User: My target is an acylphosphatase from Chloroflexota, and I have an 89-residue minibinder for it.

Target sequence: MSQSDHTPTQELLALVTGYVQGVGFRYFAVQSALSLGLHGFARNESNGDVTIVAQGARPALEHLLVLLRQGPPAAEVEEVHTTWREPTEHFSGFHVRW

Starting binder: DEEEELTEEEEAMVRALRAALGGDAEELRELARLRRRLRRNPEDEEAQERFMRILVSVFWRIYLRGVAMGASKAEAARRTDEFIDEAMR

Computed backbone of the complex, before any changes:
């Protein structure tokens, strides 16, 4: 019996809008996700948004959303658009994707 | 037990980051060694996590130094973002 069998892995796609690039948002997201044991990545989008894809237990993903809505000190988060989906690929670690 | 010598490219990265931090380079050498481990084995989960933890720390240290030297939060964050992107290239 493995621990992974008791906690289904879900995937969160979060699209963060507002003044969110050039404020350390990706690094804040990595720091937050690692503290919660989540896997995935954070990426700047060409339109000024930040995309976070995170995999893990639903309660940890919900906690990540609270932190993303707060953002790092220089950010002004307008909205966090969320999509919940089944993972088709498994990430190891949590990192900035350039 | 002995640390691997850094390549010329890795030394250049360490010098650039050290100049921006204004401090000691030991954590930056560790960052470079982890990057090399990840190039050799991208699925090394321990190295991935340690690398990102150090990189996140380096980001905020450079940012905070910029603010301490008089840059606005937005300006310091933007400069740090661009600088780290360039150094990781």
């Amino acid at each position: 019996m493995s621990q992974s069998d008791h906690t289904p892995t879900q995937e969160l796609l979060a699209l963060v809008t507002g003044y969110v690039q050039g404020v350390g948002f990706r690094y804040f997201a990595v720091q937050s996700a690692l503290s919660l044991g989540l896997h995935g990545f954070a990426r700047n989008e060409s339109n000024g948004d930040v995309t976070i894809v995170a995999q893990g237990a639903r309660p940890a993903l919900e906690h990540l959303l609270v932190l993303l809505r707060q953002g790092p000190p220089a950010a002004e988060v307008e909205e966090v658009h969320t999509t919940w989906r089944e993972p088709t690929e498994h990430f190891s670690g949590f990192h900035v994707r350039w | 037990d002995e640390e691997e010598e850094l390549t010329e490219e890795e030394e250049a990265m360490v010098r650039a980051l050290r100049a921006a931090l204004g401090g000691d380079a030991e954590e930056l050498r560790e960052l470079a060694r982890l990057r090399r481990r990840l190039r050799r084995n991208p699925e090394d989960e321990e190295a991935q996590e340690r690398f990102m933890r150090i990189l996140v720390s380096v980001f905020w240290r450079i940012y905070l130094r910029g603010v301490a030297m008089g840059a606005s939060k937005a300006e310091a964050a933007r400069r740090t973002d661009e600088f780290i992107d360039e150094a990781m290239r």

What site does it cover?

Advisor: Binder helix 3 lays M52, L55, V56, F59 and W60 around the target helix bearing Y27, V30 and Q31. On binder helix 4, A77 and R78 meet the target's G22–G24 loop, while D81 and D85 form salt bridges with target R26. All structures and binding outcomes here are predictions, with no measurements behind them.

User: Is the R53I/A74L/R78Y/D85E variant a stronger binder?

Advisor: No, it is predicted to bind about as well, so the starting design remains the current lead. Binder L74 settles against target Y19 and A74, while I53 mostly loses the arginine's contact with target L34. Binder Y78 keeps the backbone hydrogen bond to target G22, which needs no particular side chain. Binder E85, still acidic, preserves the links to target R26 and W98.

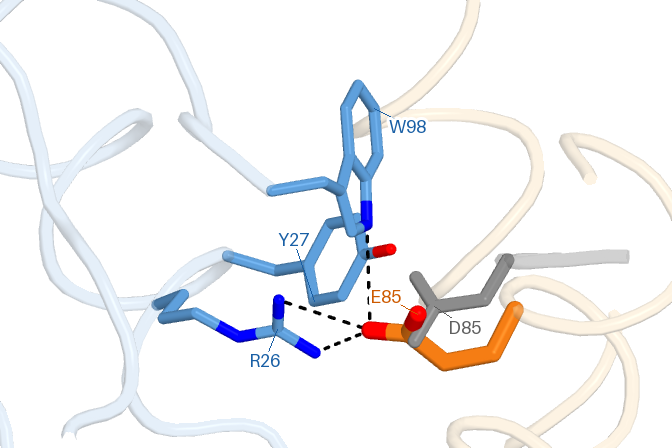
D85E beside target R26, Y27 and W98, with the old side chain gray, the new one orange and target residues blue. The close-ups each come from a single predicted structure, whose polar contacts are dashed; some don't hold up in repeat predictions, and the text doesn't count them.

User: Which direction does binding move with E49K/L55V/D81H/D85L?

Advisor: Sharply downward, in the prediction. The variant has no reliable placement, so its contacts are unknown. It removes both acids that pair with target R26 and shortens the leucine against target Y27. Losing the salt bridges is a plausible cause, though this round isolates nothing.

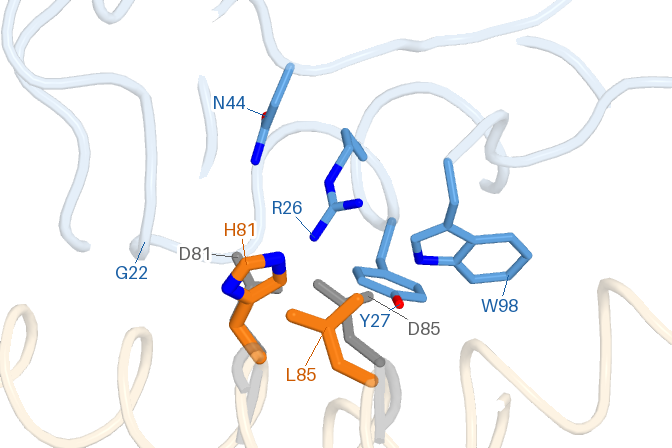
D81H/D85L laid onto the earlier design's pose, near target G22, R26 and W98.

User: Does E49G/L55Y/V56L/K73E disrupt association with the target?

Advisor: Yes, predicted association is severely disrupted, and no dependable complex emerges. In the current lead, L55 rests on target Y27, and V56 on target V30 and Q31. Larger side chains may crowd that surface, and glycine may loosen binder helix 3.

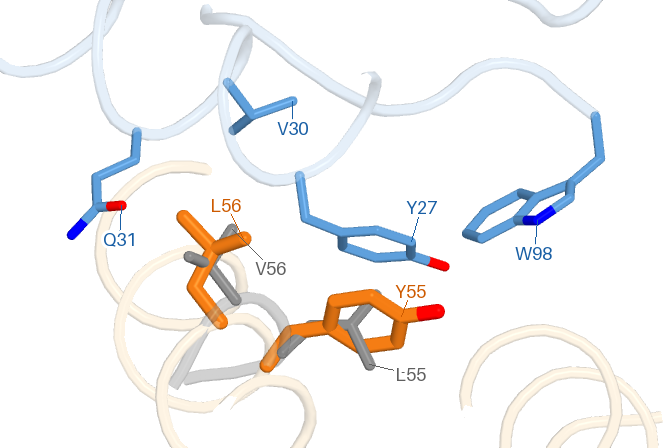
V56L/L55Y laid onto the earlier design's pose, with target Y27, V30 and Q31.

User: How does binding shift, if at all, with F59W?

Advisor: It is predicted to shift upward, and this becomes the current lead. Like phenylalanine, the tryptophan on helix 3 lies against target G24 and Y27. Its broader ring may better cover the space beside a glycine. Elsewhere, binder D81 gains a hydrogen bond to the target G22 backbone, binder Q48 switches its hydrogen bond from target S92 to H95, and binder W60 leaves target F28.

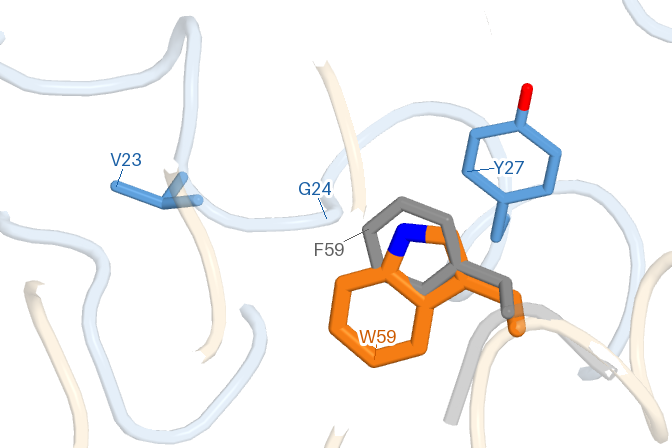
F59W with target V23, G24 and Y27.

User: Does adding L28P/R39E/Q48M/I84L make a stronger binder?

Advisor: Yes, it is modelled as stronger, and all four mutations carry forward. Binder M48 gives up the hydrogen bond to target H95 but still lies against it, and L84 meets target Y27 as isoleucine does. Binder positions 28 and 39 have no lasting target contact before or after. These contacts don't explain the gain.

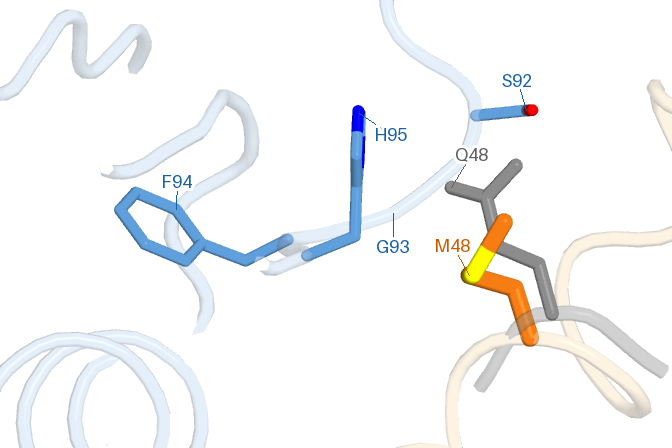
Q48M with target S92, G93, F94 and H95.

User: Which way does binding go with M13L/E43D/M52Q/A87R?

Advisor: Upward, by prediction, making this the current lead. Binder Q52 keeps methionine's contacts with target V30 and H95 and trades target V96 for F94. An amide may suit this strand region, but no single mutation can take the credit. Binder D43 still only grazes the target, and L13 and R87 make no persistent contact. Binder R89 now reaches target W98 as binder L55 leaves it, and binder M48 leaves target H95.

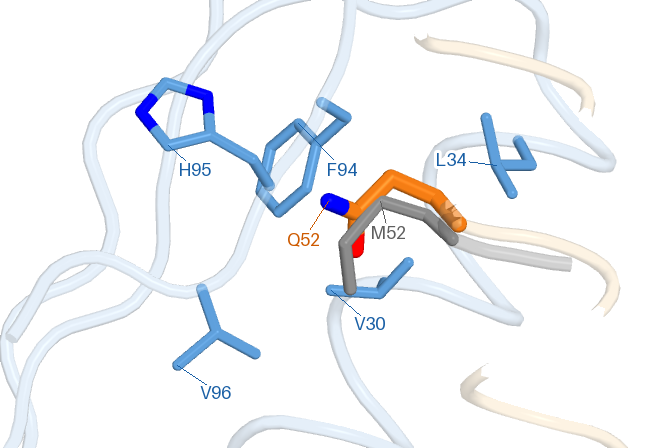
M52Q among target V30, F94, H95 and V96.

User: Is association disrupted by P42N/D43T/Q52L/A77L?

Advisor: Yes, heavily, according to the prediction. Binder L52 reaches target L34 and G93 but drops H95. Target S92 loses both its hydrogen bond with the backbone of binder residue 42 and its contact with binder E45. Binder L77 puts more bulk against target V23. Any of these could contribute.

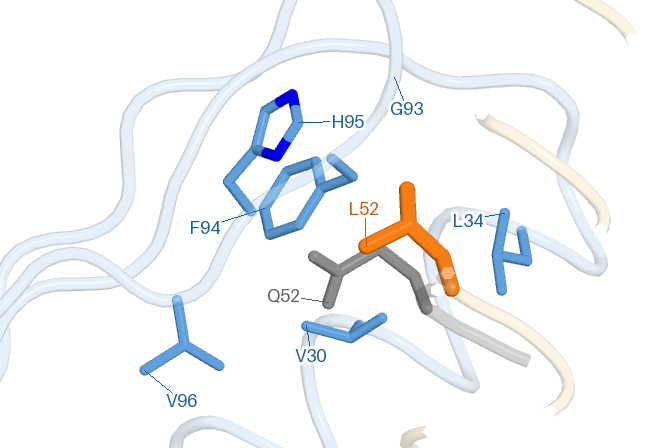
Q52L among target V30, L34, G93, F94 and H95.

User: Can you tell me how binding shifts with R53P/L55F/V56A/A74L?

Advisor: Predicted binding falls steeply, and the binder cannot be placed with confidence. Proline replaces an arginine that leans on target L34 and could kink binder helix 3. The side chains facing target Y27, V30 and Q31 also change, so the cause is uncertain.

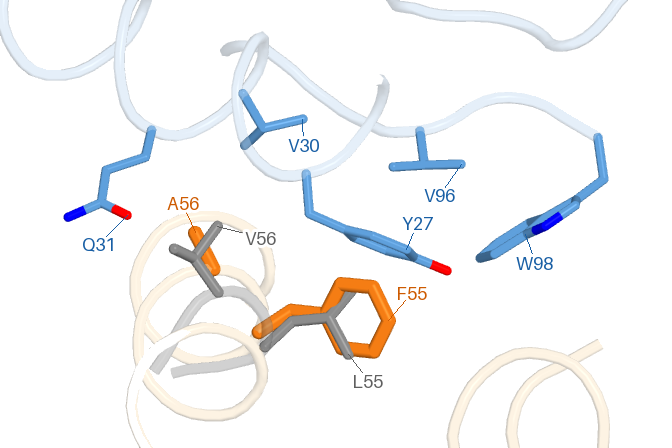
V56A/L55F laid onto the earlier design's pose, beside target Y27, V30 and Q31.

User: Is the L84I variant a stronger binder?

Advisor: No, it is expected to bind about as well, so L84 stays. Either isomer on helix 4 contacts target Y27, and binder D85 adds a hydrogen bond to that tyrosine without evident benefit. This suggests that I84L contributes little to the earlier gain.

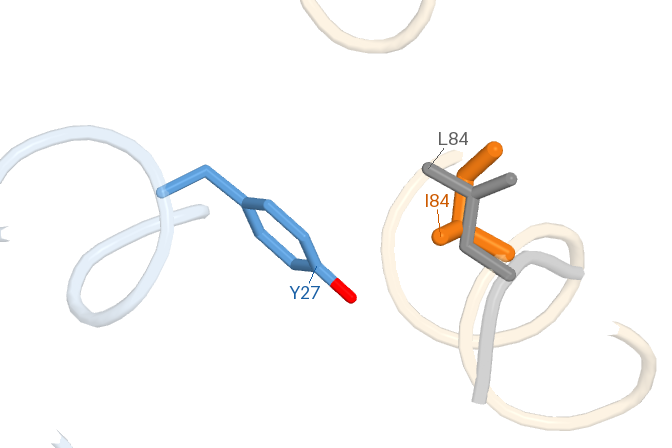
L84I beside target Y27.

User: Which direction does binding move with E26R/D43E/V56A/D85E?

Advisor: Far downward, as computed. Binder A56 only brushes target Y27 and Q31, whereas valine sits firmly on target V30 and Q31. Hydrogen bonds from binder P42 and D81 to target S92 and V23, respectively, also go. Binder E85 keeps its salt bridge to target R26 and is tolerated in the first round, so the shrunken residue 56 seems the likelier cause.

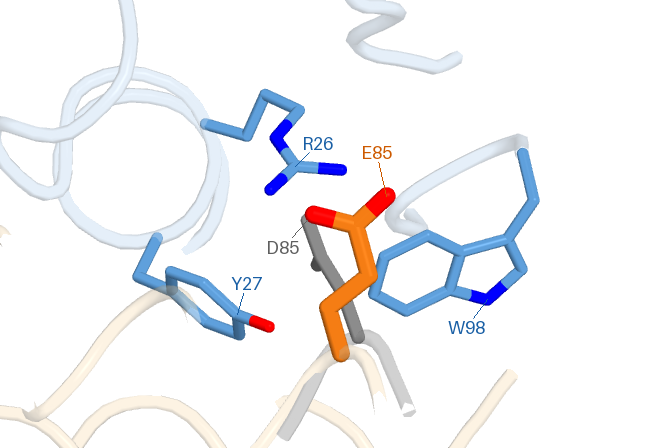
D85E with target R26, Y27 and W98.

User: Does E45M/E49L/A77L/L84V disrupt association?

Advisor: Yes, modelled association is much weaker. Binder M45 adds contact with target H39, but the shorter V84 hardly reaches target Y27. Binder L77 still meets target V23, while hydrogen bonds to target G22, Q31 and S92 disappear. More bulk at 77 and less at 84 may unsettle binder helix 4.

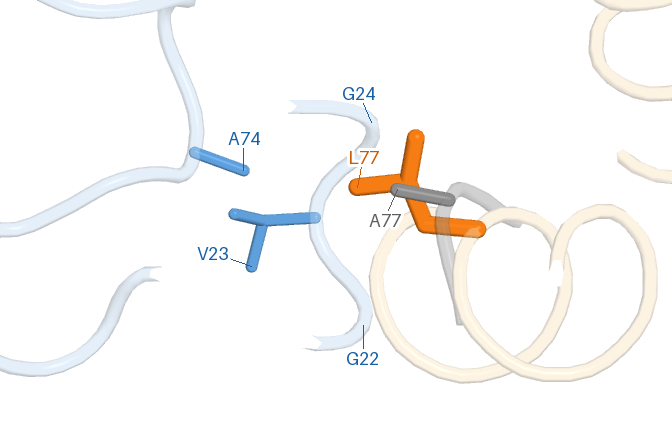
A77L beside target G22, V23, G24 and A74.

User: What shift in binding, if any, comes with D85V?

Advisor: A large predicted drop, with no trustworthy bound arrangement. Binder D85 pairs with target R26 and touches target W98. Valine offers neither charge nor side-chain hydrogen bonding, so this lone mutation suggests that the arginine needs a polar partner here.

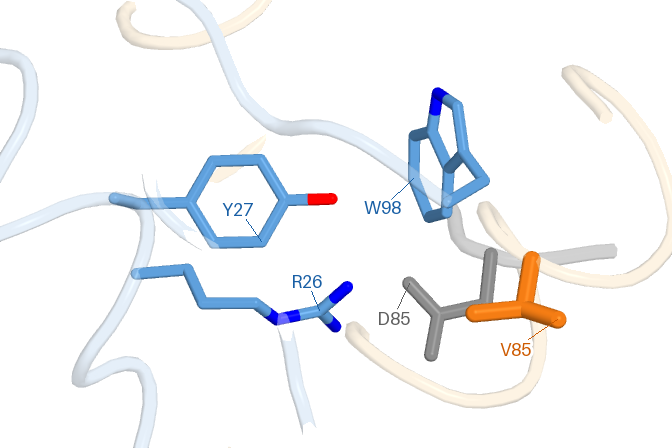
D85V with target R26, Y27 and W98.

User: Does E45D/K73E/R78E/D85S bind more strongly?

Advisor: No, it is predicted to be far weaker. Binder D45 hydrogen-bonds to target S92, though binder P42 stops doing so, and E78 retains the backbone bond to target G22. Binder S85 still touches target W98, but neither it nor D81 forms a salt bridge with target R26. That double loss plausibly matters most.

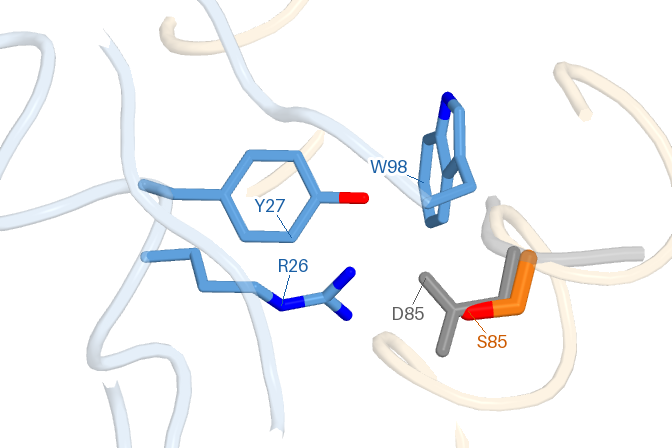
D85S with target R26, Y27 and W98.

User: Where does binding move with A77E?

Advisor: Steeply downward in the prediction, despite added contacts. Binder E77 keeps alanine's contact with target V23 and also reaches target A74, and new hydrogen bonds form elsewhere. The contacts alone don't explain the drop, but a large, charged group may be costly between these nonpolar residues. Both rounds containing A77L also fare badly, consistent with a size limit.

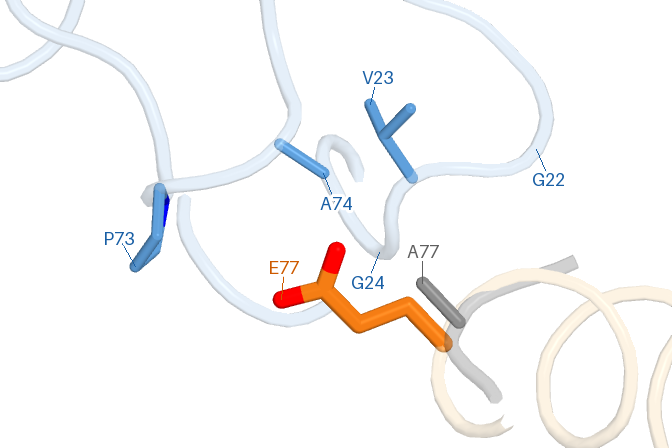
A77E among target G22, V23, P73 and A74.

User: Does E49R disrupt association?

Advisor: No, predicted association is essentially unaffected, and the current lead stands. Glutamate and arginine at this helix 3 position both just skim target L34, which probably explains why reversing the charge matters little.

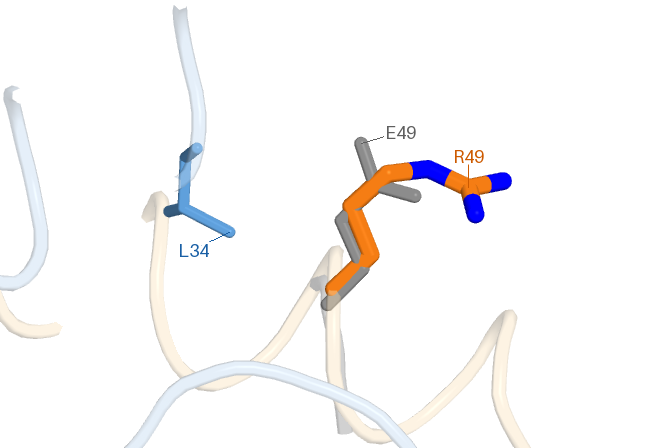
E49R beside target L34.

User: How does binding shift, if at all, with Q52R/V56A/W59K/D85E?

Advisor: It is computed to shift far downward, leaving no credible docked structure. The binder loses its ring against target G24 and Y27, shrinks the valine against target V30 and Q31, and gains a charge near target F94. Together these probably spoil the largely nonpolar face of binder helix 3.

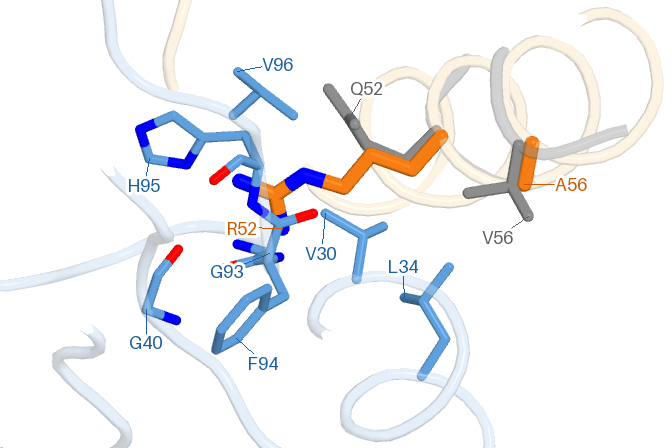
Q52R/V56A laid onto the earlier design's pose, near target V30, L34, F94 and H95.

User: Is R89L a stronger binder?

Advisor: No, it is predicted to be weaker. The binder's terminal arginine lies against target W98, whereas leucine turns to target V96. Arginine's flat, charged tip often pairs well with an aromatic ring, and leucine may forfeit that benefit.

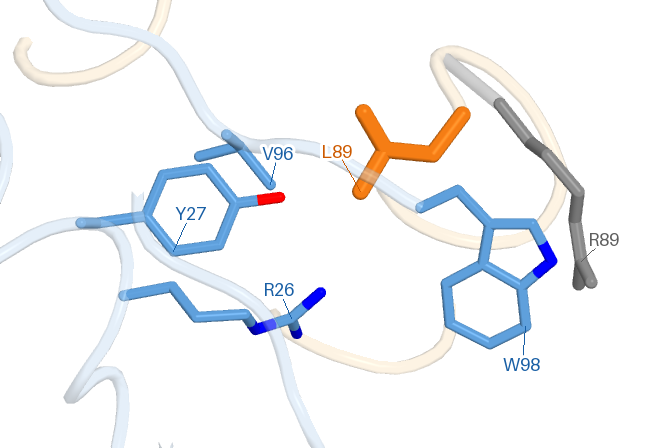
R89L with target R26, Y27, V96 and W98.

User: Which direction does binding move with D85T?

Advisor: Downward by prediction, though less than with valine. Binder T85 keeps the contact with target W98 and replaces the salt bridge to target R26 with a hydrogen bond. Threonine and valine have similar shapes, so the hydroxyl appears to recover part of what the acid provides.

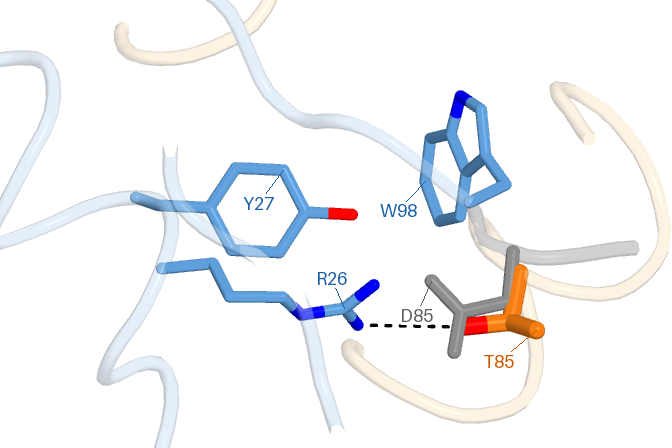
D85T with target R26, Y27 and W98.

User: Which design comes out best overall?

Advisor: The one combining F59W, L28P/R39E/Q48M/I84L and M13L/E43D/M52Q/A87R. It is predicted to bind far better than the start, with a confidently modelled interface.

Final binder: DEEEELTEEEEALVRALRAALGGDAEEPRELARLRRRLERNPDDEEAMERFQRILVSVWWRIYLRGVAMGASKAEAARRTDEFLDERMR

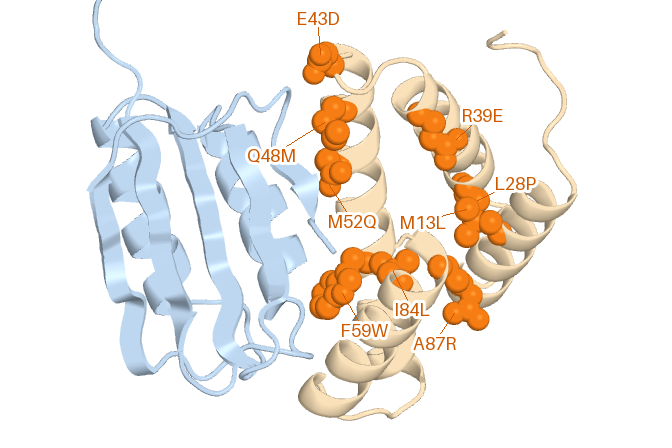
The final complex, with the target pale blue, the binder pale orange and side chains that differ from the start as orange spheres.

User: What does this target want from a binder?

Advisor: On binder helix 4, the predictions favor acids at 81 and 85 facing target R26, with D81 also hydrogen-bonding to the backbone of the target's G22–G24 loop. They favor a small alanine at 77 against target V23, leucine or isoleucine at 84 against target Y27, and a terminal arginine beside target W98.

On binder helix 3, they favor tryptophan at 59 over target G24 and Y27. Leucine at 55, valine at 56 and glutamine at 52 complete that face, though their support comes only from grouped mutations. Binder position 49 accepts either charge.

The predictions argue against removing the binder's acid at 85, putting glutamate at 77 or putting leucine at 89. Less directly, they also discourage leucine at 77, resizing V56 and placing proline within helix 3.